Side-chain swaps in a nanobody modelled against a deazaflavin-dependent oxidoreductase

The target was a nitroreductase family deazaflavin-dependent oxidoreductase from an Anaerolineales bacterium, possibly a single domain of that protein. Its site combined a hydrophobic patch, formed by strand and helix residues, with charged loops.

Target sequence: MEQQLDEGLKQDRTIDITTIGRTTGAKRRIEIWFFNIDGRIYITGSPGTRGWYANMLANPKITFHLKCTVRGDIPGRAYPVTDTKERQRVLLAIFDELDGDRDLDMWITRSPLVEVDPCMDKVEIC

Starting nanobody (VHH) sequence: QVQLQESGGGLVQPGGSLRLSCAASGFISNILGMRWYRQAPGEEREFVAFISLFDGYTNYADSVKGRFTISRDNGKNTLYLQMNSLKPEDTAVYFCVAKTPGGRRSWGQGTQVTVSS

Predicted complex (target, then binder):
């Protein structure tokens, strides 16, 4: 189980996440991509506002729902990446995986970016 | 694994148009981006067009810019290449390619496009 979930975090990209609604407190489940950069898990989107990002800022507890190579629900916590140098490092690695020549300055300044810490061994810490 | 099947090739006169399709099946949820490549007889494979499935970013080879358009359907299962203002130099086998995590690429079998009078 845990080894299979770890493999999913390395191979998959399309997942569902459940966040807690900033305004309502209700669980919100959406489909999204994640990126595994040097063993660390990130979620980002094109420059602009995102409801999932606002939810994570208000309540960092999320659930990762793997649904492709491996199926499983992993509790986790979202940590916004706000440092410009770290945002640049992570976004460049994501762009390298995606290919293409995107406007890095726009993404560093205006894209949502979180690191997610999946609680693979115990849910209480998250 | 991802399986890709191209269609829509054929014979067309210079100045004409064709629309190529690429149907994707298998583990398609892991596809990061899709590309068209082409290969003329005796030549190496040449990049034609790219689309990111993450954010829709596109890029084209200079030789086809303004004439070719890459796109995909809302279901994300079919990739298209609209080819307008075709020239004899566009004659080639056109391949659909999908990139998955870890830098892996899956190739279709190709579809022949022939532009001649």
């Amino acid at each position: 189980m845990e080894q299979q979930l770890d493999e999913g975090l390395k191979q998959d990209r399309t997942i569902d996440i459940t966040t807690i609604g900033r305004t309502t407190g209700a669980k919100r489940r959406i489909e999204i991509w994640f990126f595994n950069i040097d063993g660390r898990i990130y979620i980002t989107g094109s420059p602009g506002t995102r409801g999932w990002y606002a939810n994570m800022l208000a309540n960092p507890k999320i659930t990762f729902h793997l649904k492709c190579t491996v199926r499983g629900d992993i509790p986790g916590r979202a940590y916004p990446v706000t440092d410009t140098k770290e945002r640049q490092r992570v976004l460049l690695a994501i762009f390298d995986e995606l290919d293409g020549d995107r406007d890095l300055d726009m993404w560093i300044t205006r894209s949502p970016l979180v690191e997610v810490d999946p609680c693979m061994d115990k849910v209480e810490i998250c | 694994q991802v399986q890709l099947q191209e269609s829509g090739g054929g014979l067309v006169q210079p100045g004409g148009s064709l629309r190529l399709s690429c149907a994707a099946s298998g583990f398609i949820s892991n596809i990061l981006g899709m590309r068209w490549y082409r290969q003329a007889p005796g030549e190496e494979r040449e990049f034609v067009a790219f689309i990111s499935l993450f954010d829709g970013y596109t890029n084209y080879a200079d030789s086809v810019k303004g004439r070719f358009t890459i796109s995909r359907d809302n279901g994300k299962n079919t990739l298209y290449l609209q080819m307008n203002s075709l020239k004899p130099e566009d004659t080639a086998v056109y391949f659909c390619v999908a990139k998955t995590p870890g830098g892996r690429r899956s190739w279709g079998q190709g579809t022949q496009v022939t532009v001649s009078s």

All structures and outcomes came from structure prediction, and no binding was measured. Residues were numbered sequentially along each chain, without an antibody numbering scheme.

In the starting binder, Phe54 of CDR2 lay against the hydrophobic patch at target Trp33, Phe35, Thr44, Leu98 and Trp107. Binder Arg35 and Lys99 formed salt bridges with target Asp99, and binder Asp55 paired with target Arg102. Each variant carried swaps in the binder and was compared with the reference, the best design up to that point.

Phenylalanine in place of Asn30, with tryptophan in place of Phe54, reduced predicted affinity. Asn30 in CDR1 had only grazed target Asp12, Arg13 and Cys68, whereas Phe54 had covered the hydrophobic patch. The larger indole may have fitted poorly, but the variant could not be placed reliably on the target, so its contacts were unknown.

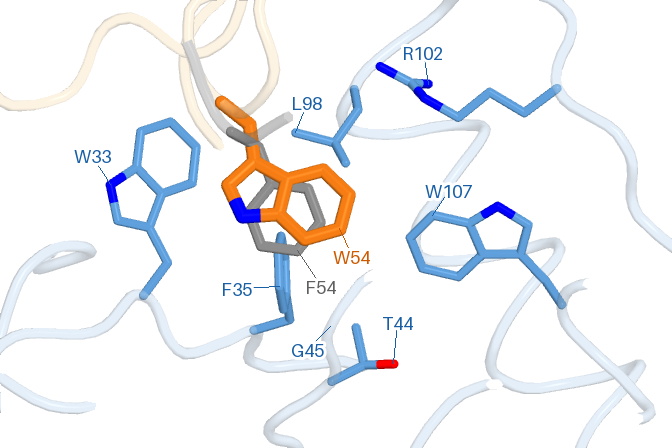
Tryptophan in place of binder Phe54 near target Trp33, Phe35 and Trp107, with the old side chain gray, the new one orange and target residues blue. Dashes in these pictures mark polar contacts in a single prediction; the text goes by what most predictions agree on, which may be fewer bonds.

For leucine in place of Phe54 and lysine in place of Arg105, the prediction was, in short, far worse. Arg105 in CDR3 had made only marginal contact with target Asp99, and lysine kept its charge. Suspicion therefore fell on the branched leucine at the patch, although no dependable complex emerged to confirm this.

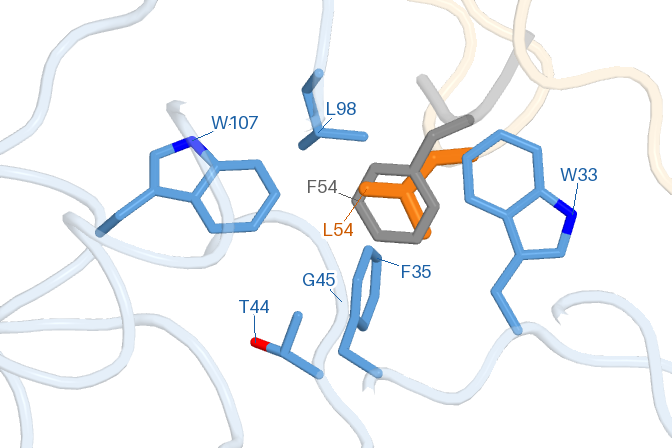
Leucine in place of binder Phe54, with target Trp33, Phe35 and Leu98.

The model suggested that isoleucine in place of Asn30 and arginine in place of Leu32 left affinity far lower than before. Leu32 in CDR1 had rested against target Arg13 and Trp33. The new binding mode was uncertain, but a positive charge beside target Arg13 could plausibly have been repelled.

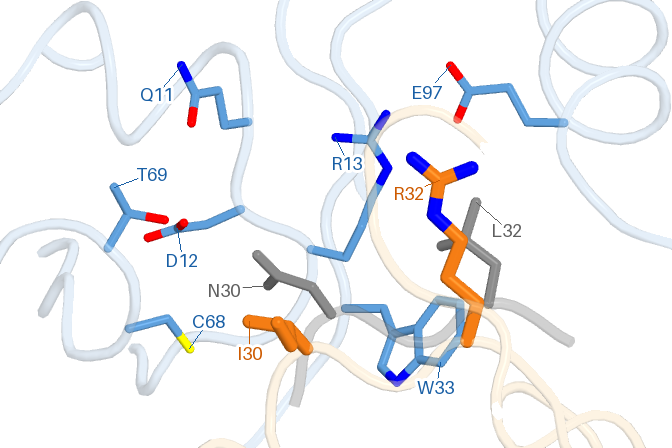
Arginine in place of binder Leu32 and isoleucine in place of Asn30, with target Asp12, Arg13 and Trp33.

With alanine in place of Asn30 and tyrosine in place of Ser52, binding probably deteriorated sharply, according to the model. The small hydroxyl of Ser52 in CDR2 had formed a hydrogen bond with target Arg102. Tyrosine holds its hydroxyl much farther from the backbone and may have crowded that target loop, though the prediction gave no trustworthy geometry.

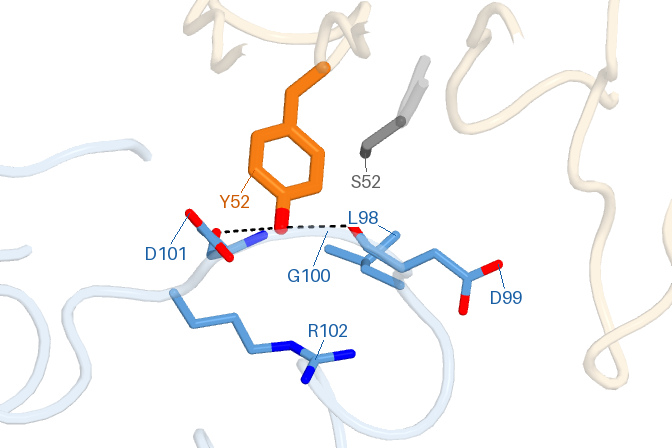
Tyrosine in place of binder Ser52, with target Leu98 through Arg102.

The variant with leucine in place of Arg35 and tyrosine in place of Asp55 looked like a far worse binder than the reference in the model. The swaps removed the charges that had linked CDR1 to target Asp99 and CDR2 to target Arg102. No clear docking resulted, and the loss of either salt bridge could have been responsible.

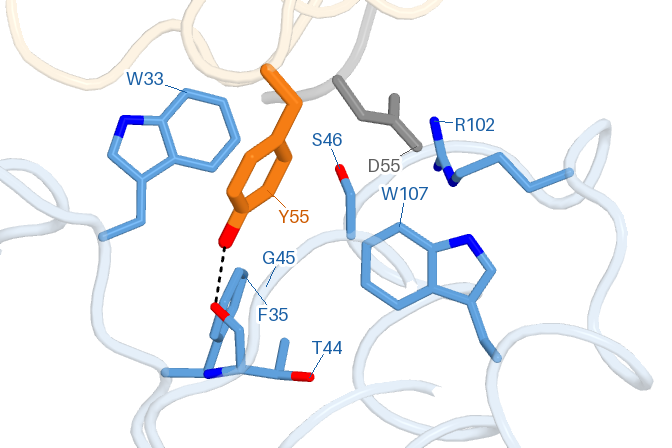
Tyrosine in place of binder Asp55, with target Ser46, Arg102 and Trp107.

Threonine in place of Phe50, with isoleucine in place of Phe54, greatly reduced predicted affinity. These CDR2 rings had lain against target Asp99 and the hydrophobic patch, respectively. Smaller, beta-branched side chains may have covered those surfaces poorly, but the new complex was too uncertain to inspect.

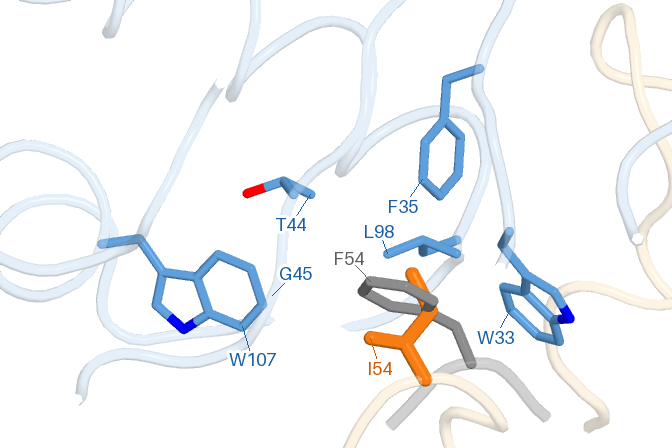
Isoleucine in place of binder Phe54, with target Trp33, Phe35 and Leu98.

For serine in place of Asn30 and asparagine in place of Gly33, the prediction was, in a word, better. Ser30 gave up the faint contacts of the original asparagine. Binder Gly33 had made no lasting contact, whereas Asn33 formed hydrogen bonds from CDR1 to target Asp99 and the backbone of target Leu98. An amide suits both kinds of partner, making it the likelier source of the gain, although neither swap was tested alone. Both were carried into the new reference.

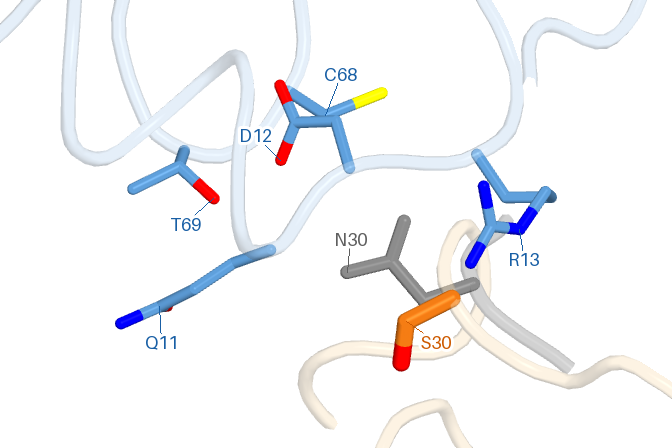
Serine in place of binder Asn30, with target Asp12, Arg13 and Cys68.

The model suggested that arginine in place of Leu32 and valine in place of Phe54 left affinity far below that of the new reference. Leu32 had been lying against target Trp33 and Glu97, and Phe54 against the patch. Both swaps thus altered the nonpolar cover of target Trp33, which might explain why no convincing complex formed.

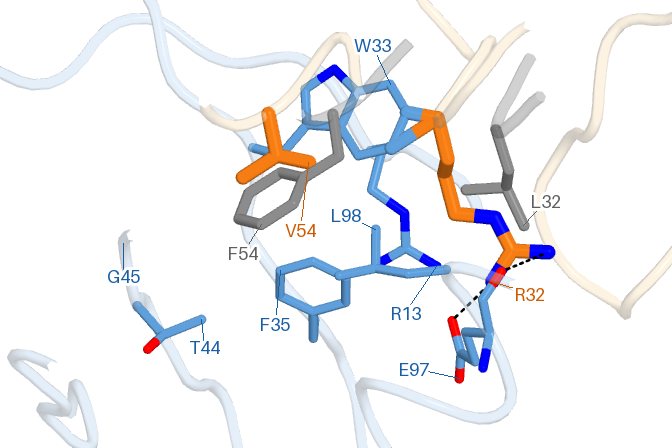
Valine in place of binder Phe54 and arginine in place of Leu32, with target Arg13, Trp33, Phe35 and Glu97.

With tryptophan in place of both Leu53 and Asp55, binding was expected to deteriorate severely. Leu53 had contacted target Trp33, and Asp55 had paired with target Arg102. The binder's position was left unresolved, but flanking its Phe54 with bulky rings may have overfilled CDR2 while also removing the salt bridge.

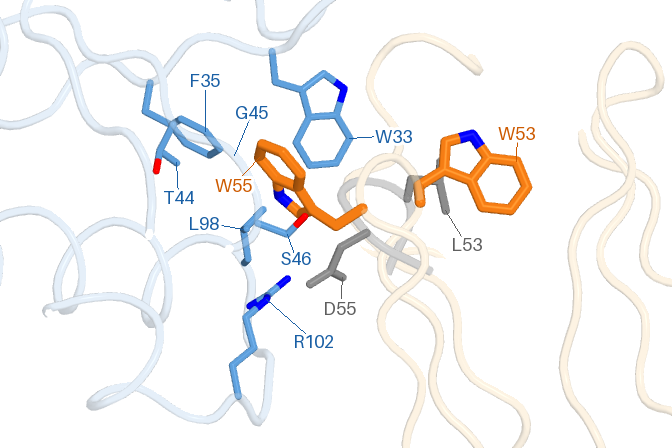
Tryptophan in place of binder Leu53 and Asp55, with target Trp33, Ser46 and Arg102.

The variant with isoleucine in place of Lys99 and leucine in place of Pro101 looked like a much poorer binder in the prediction. In CDR3, Lys99 had lain against target Asp99 and paired with its charge, while Pro101 had only brushed target Arg13. The missing charge was the simplest explanation, though the variant had no reliable placement.

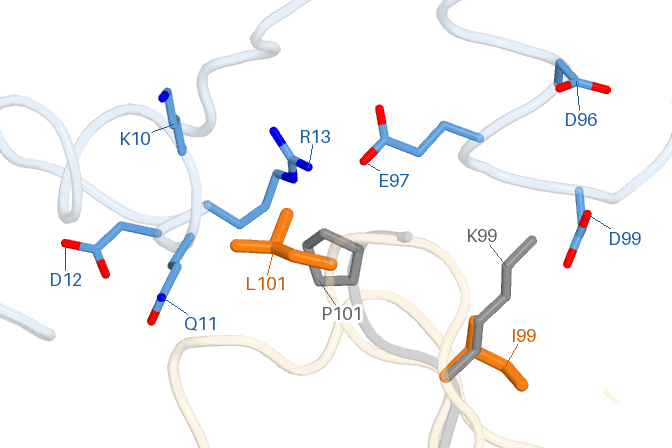
Isoleucine in place of binder Lys99 and leucine in place of Pro101, overlaid on the earlier design's pose, with target Arg13, Glu97 and Asp99.

Valine in place of Phe27, with proline in place of Phe54, was about neutral for predicted affinity. Phe27 in CDR1 had leaned on target Thr69, which valine only skimmed. Pro54 still met target Trp33, Phe35 and Leu98 but no longer reached Thr44 or Trp107, and binder Leu32 lost its contact with target Trp33. New hydrogen bonds from binder Ser29 to target Asp12 and the backbone of target Arg13 and Thr14 may have compensated. An aromatic ring at position 54 was therefore dispensable in this setting, but the reference was retained.

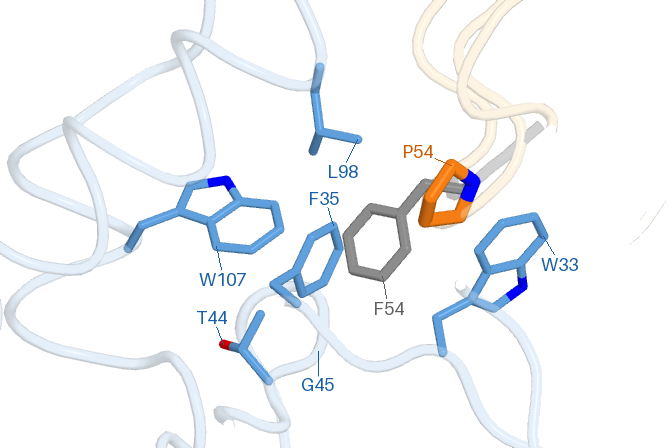
Proline in place of binder Phe54, with target Trp33, Phe35 and Leu98.

For asparagine in place of Arg35 and histidine in place of Phe54, the computed verdict was far worse. Asparagine could not reproduce the salt bridge to target Asp99, and histidine offered the hydrophobic patch a smaller, more polar ring. Either could have mattered, and no credible complex was available to distinguish them.

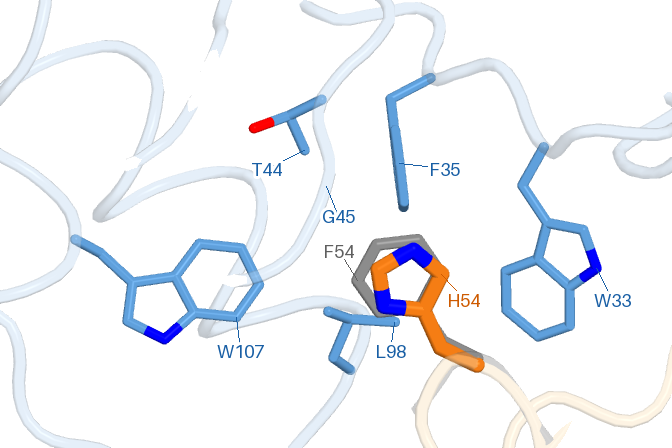
Histidine in place of binder Phe54, with target Trp33, Phe35 and Trp107.

The model suggested that serine in place of Tyr57 and lysine in place of Pro101 left affinity far higher than before. Tyr57 in CDR2 had lain along target Gly100, Asp101 and Arg102 and bonded to the backbone of that aspartate; serine instead formed a hydrogen bond with target Arg102. Where proline had scarcely reached target Arg13, binder Lys101 rested on target Gln11 and formed a salt bridge with target Glu97. The backbone at binder Ser29 and Ile31 also gained hydrogen bonds to target Arg13. The long, positive lysine plausibly anchored CDR3 to an acidic part of the site, but its share of the gain was not isolated. This variant became the reference.

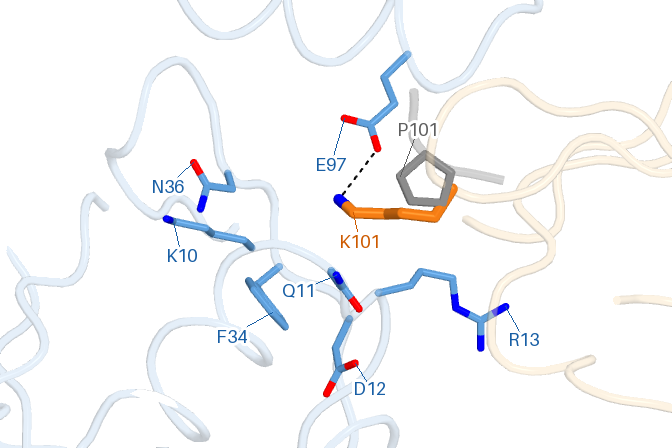
Lysine in place of binder Pro101, with target Gln11, Arg13 and Glu97.

With isoleucine in place of Leu53 and asparagine in place of Asp55, modelled binding deteriorated greatly. Both swaps preserved size, but one changed the branching of the side chain against target Trp33 and the other removed the charge facing target Arg102. The complex was poorly defined, so the importance of that charge remained an inference.

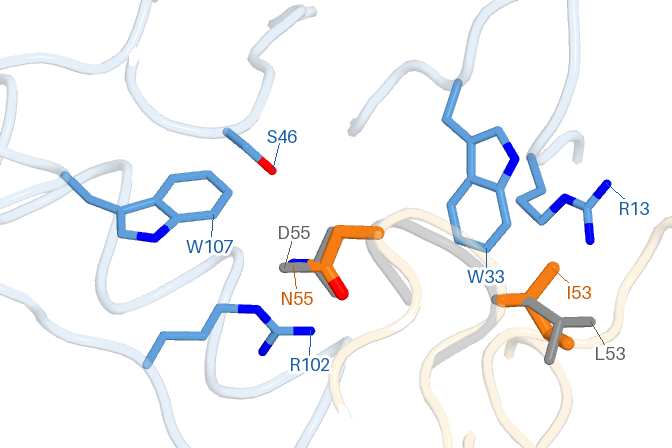
Asparagine in place of binder Asp55 and isoleucine in place of Leu53, overlaid on the earlier design's pose, with target Trp33 and Arg102.

The variant with histidine in place of Phe27 and glutamate in place of Asp55 looked like a better binder than the reference in the model. Phe27 had by then been only grazing target Thr69, and histidine made no persistent contact. Glu55 kept the salt bridge to target Arg102 and also lay against target Ser46, Arg102 and Trp107, suggesting that its extra methylene added useful reach. Binder Phe54 gained contact with target Gly45, and binder Asn59 settled against target Asp101 and bonded to its backbone, while binder Ser57 lost its bond to target Arg102. The swaps were not separated, and both were carried forward.

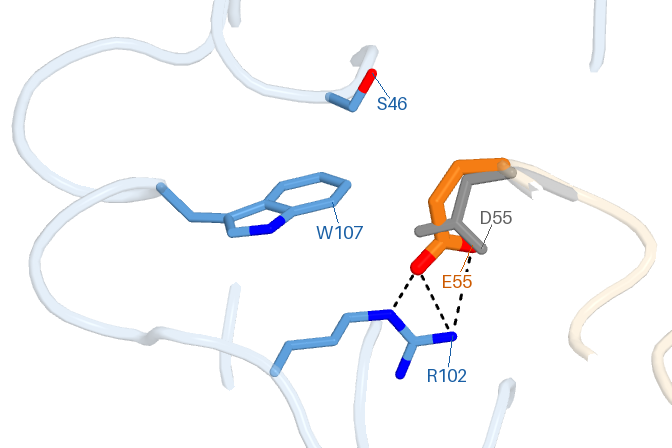
Glutamate in place of binder Asp55, with target Ser46, Arg102 and Trp107.

Histidine in place of Leu32, with tryptophan in place of Ser57, strongly reduced predicted affinity. Leucine had spanned target Arg13, Trp33 and Glu97, of which histidine retained only Trp33. The CDR1 backbone bonds to target Arg13 disappeared, as did the contact between binder Phe50 and target Gly100. Trp57 lay against target Arg102 and Trp107, where serine had hardly touched the arginine, and binder Glu55 gained interactions with target Gly45 and Ser46. These additions apparently did not offset the losses.

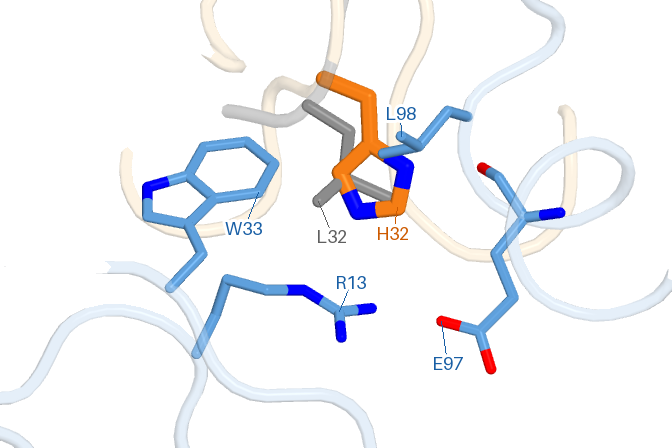
Histidine in place of binder Leu32, with target Arg13, Trp33, Glu97 and Leu98.

For tyrosine in place of Ser30 and phenylalanine in place of Glu55, the prediction was, put briefly, far worse. Serine had only brushed target Arg13, whereas Tyr30 formed hydrogen bonds with target Asp12 and Thr69. Phe55 contacted target Phe95, Leu98, Gly100, Arg102 and Trp107, and further contacts appeared elsewhere. However, the salt bridge to target Arg102 was gone, and binder Ser29, Ile31 and Leu32 all lost their hold on target Arg13. The interactions with these target arginines seemed to matter more than the added packing.

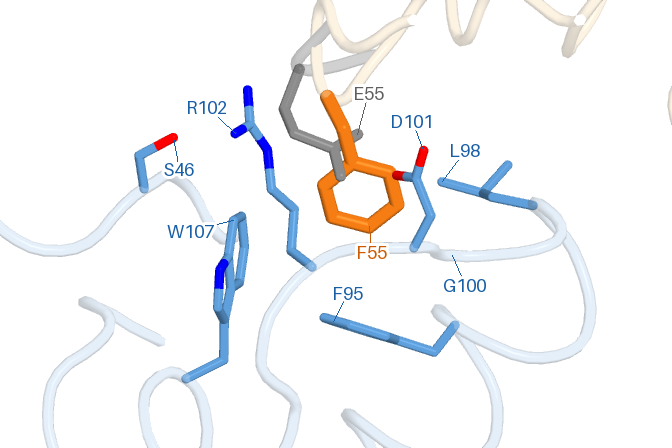
Phenylalanine in place of binder Glu55, with target Phe95, Leu98, Arg102 and Trp107.

The best design overall carried His27, Ser30, Asn33, Glu55, Ser57 and Lys101. It was predicted to bind far better than the starting nanobody, and its interface was modelled with confidence.

Final sequence: QVQLQESGGGLVQPGGSLRLSCAASGHISSILNMRWYRQAPGEEREFVAFISLFEGSTNYADSVKGRFTISRDNGKNTLYLQMNSLKPEDTAVYFCVAKTKGGRRSWGQGTQVTVSS

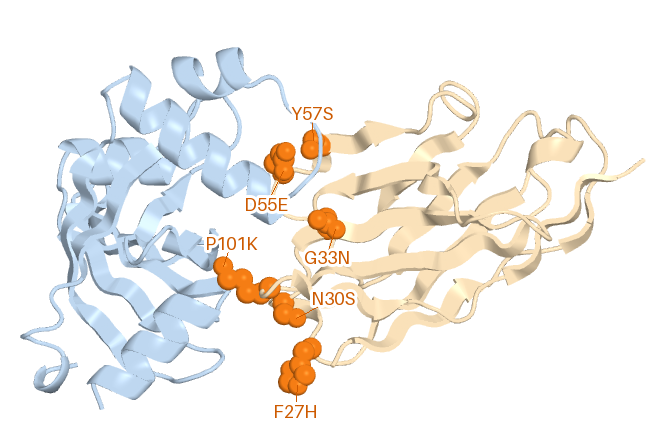
The whole final complex, with the target pale blue, the binder pale orange and side chains that differ from the start as orange spheres.

Because every swap was tested alongside another, preferences at single positions remained inferences. The predictions favored a binder that matched the target's charges, with Arg35 and Lys99 facing target Asp99, Lys101 facing target Glu97, and an acid at position 55, preferably glutamate, facing target Arg102. Small polar side chains at binder positions 33, 52 and 59 supplied hydrogen bonds along target Leu98 to Arg102, while the CDR1 backbone held target Arg13. Nonpolar contact came from binder Leu32 and Leu53 on target Trp33, binder Phe50 on the target's Asp99 loop, and binder Phe54 on the hydrophobic patch, where proline was the only replacement seen in a variant that held level. The predictions disfavored variants that neutralized binder positions 35, 55 or 99, put arginine or histidine at 32, or placed large aromatic side chains at 52, 53, 55 or 57, even when those made new contacts.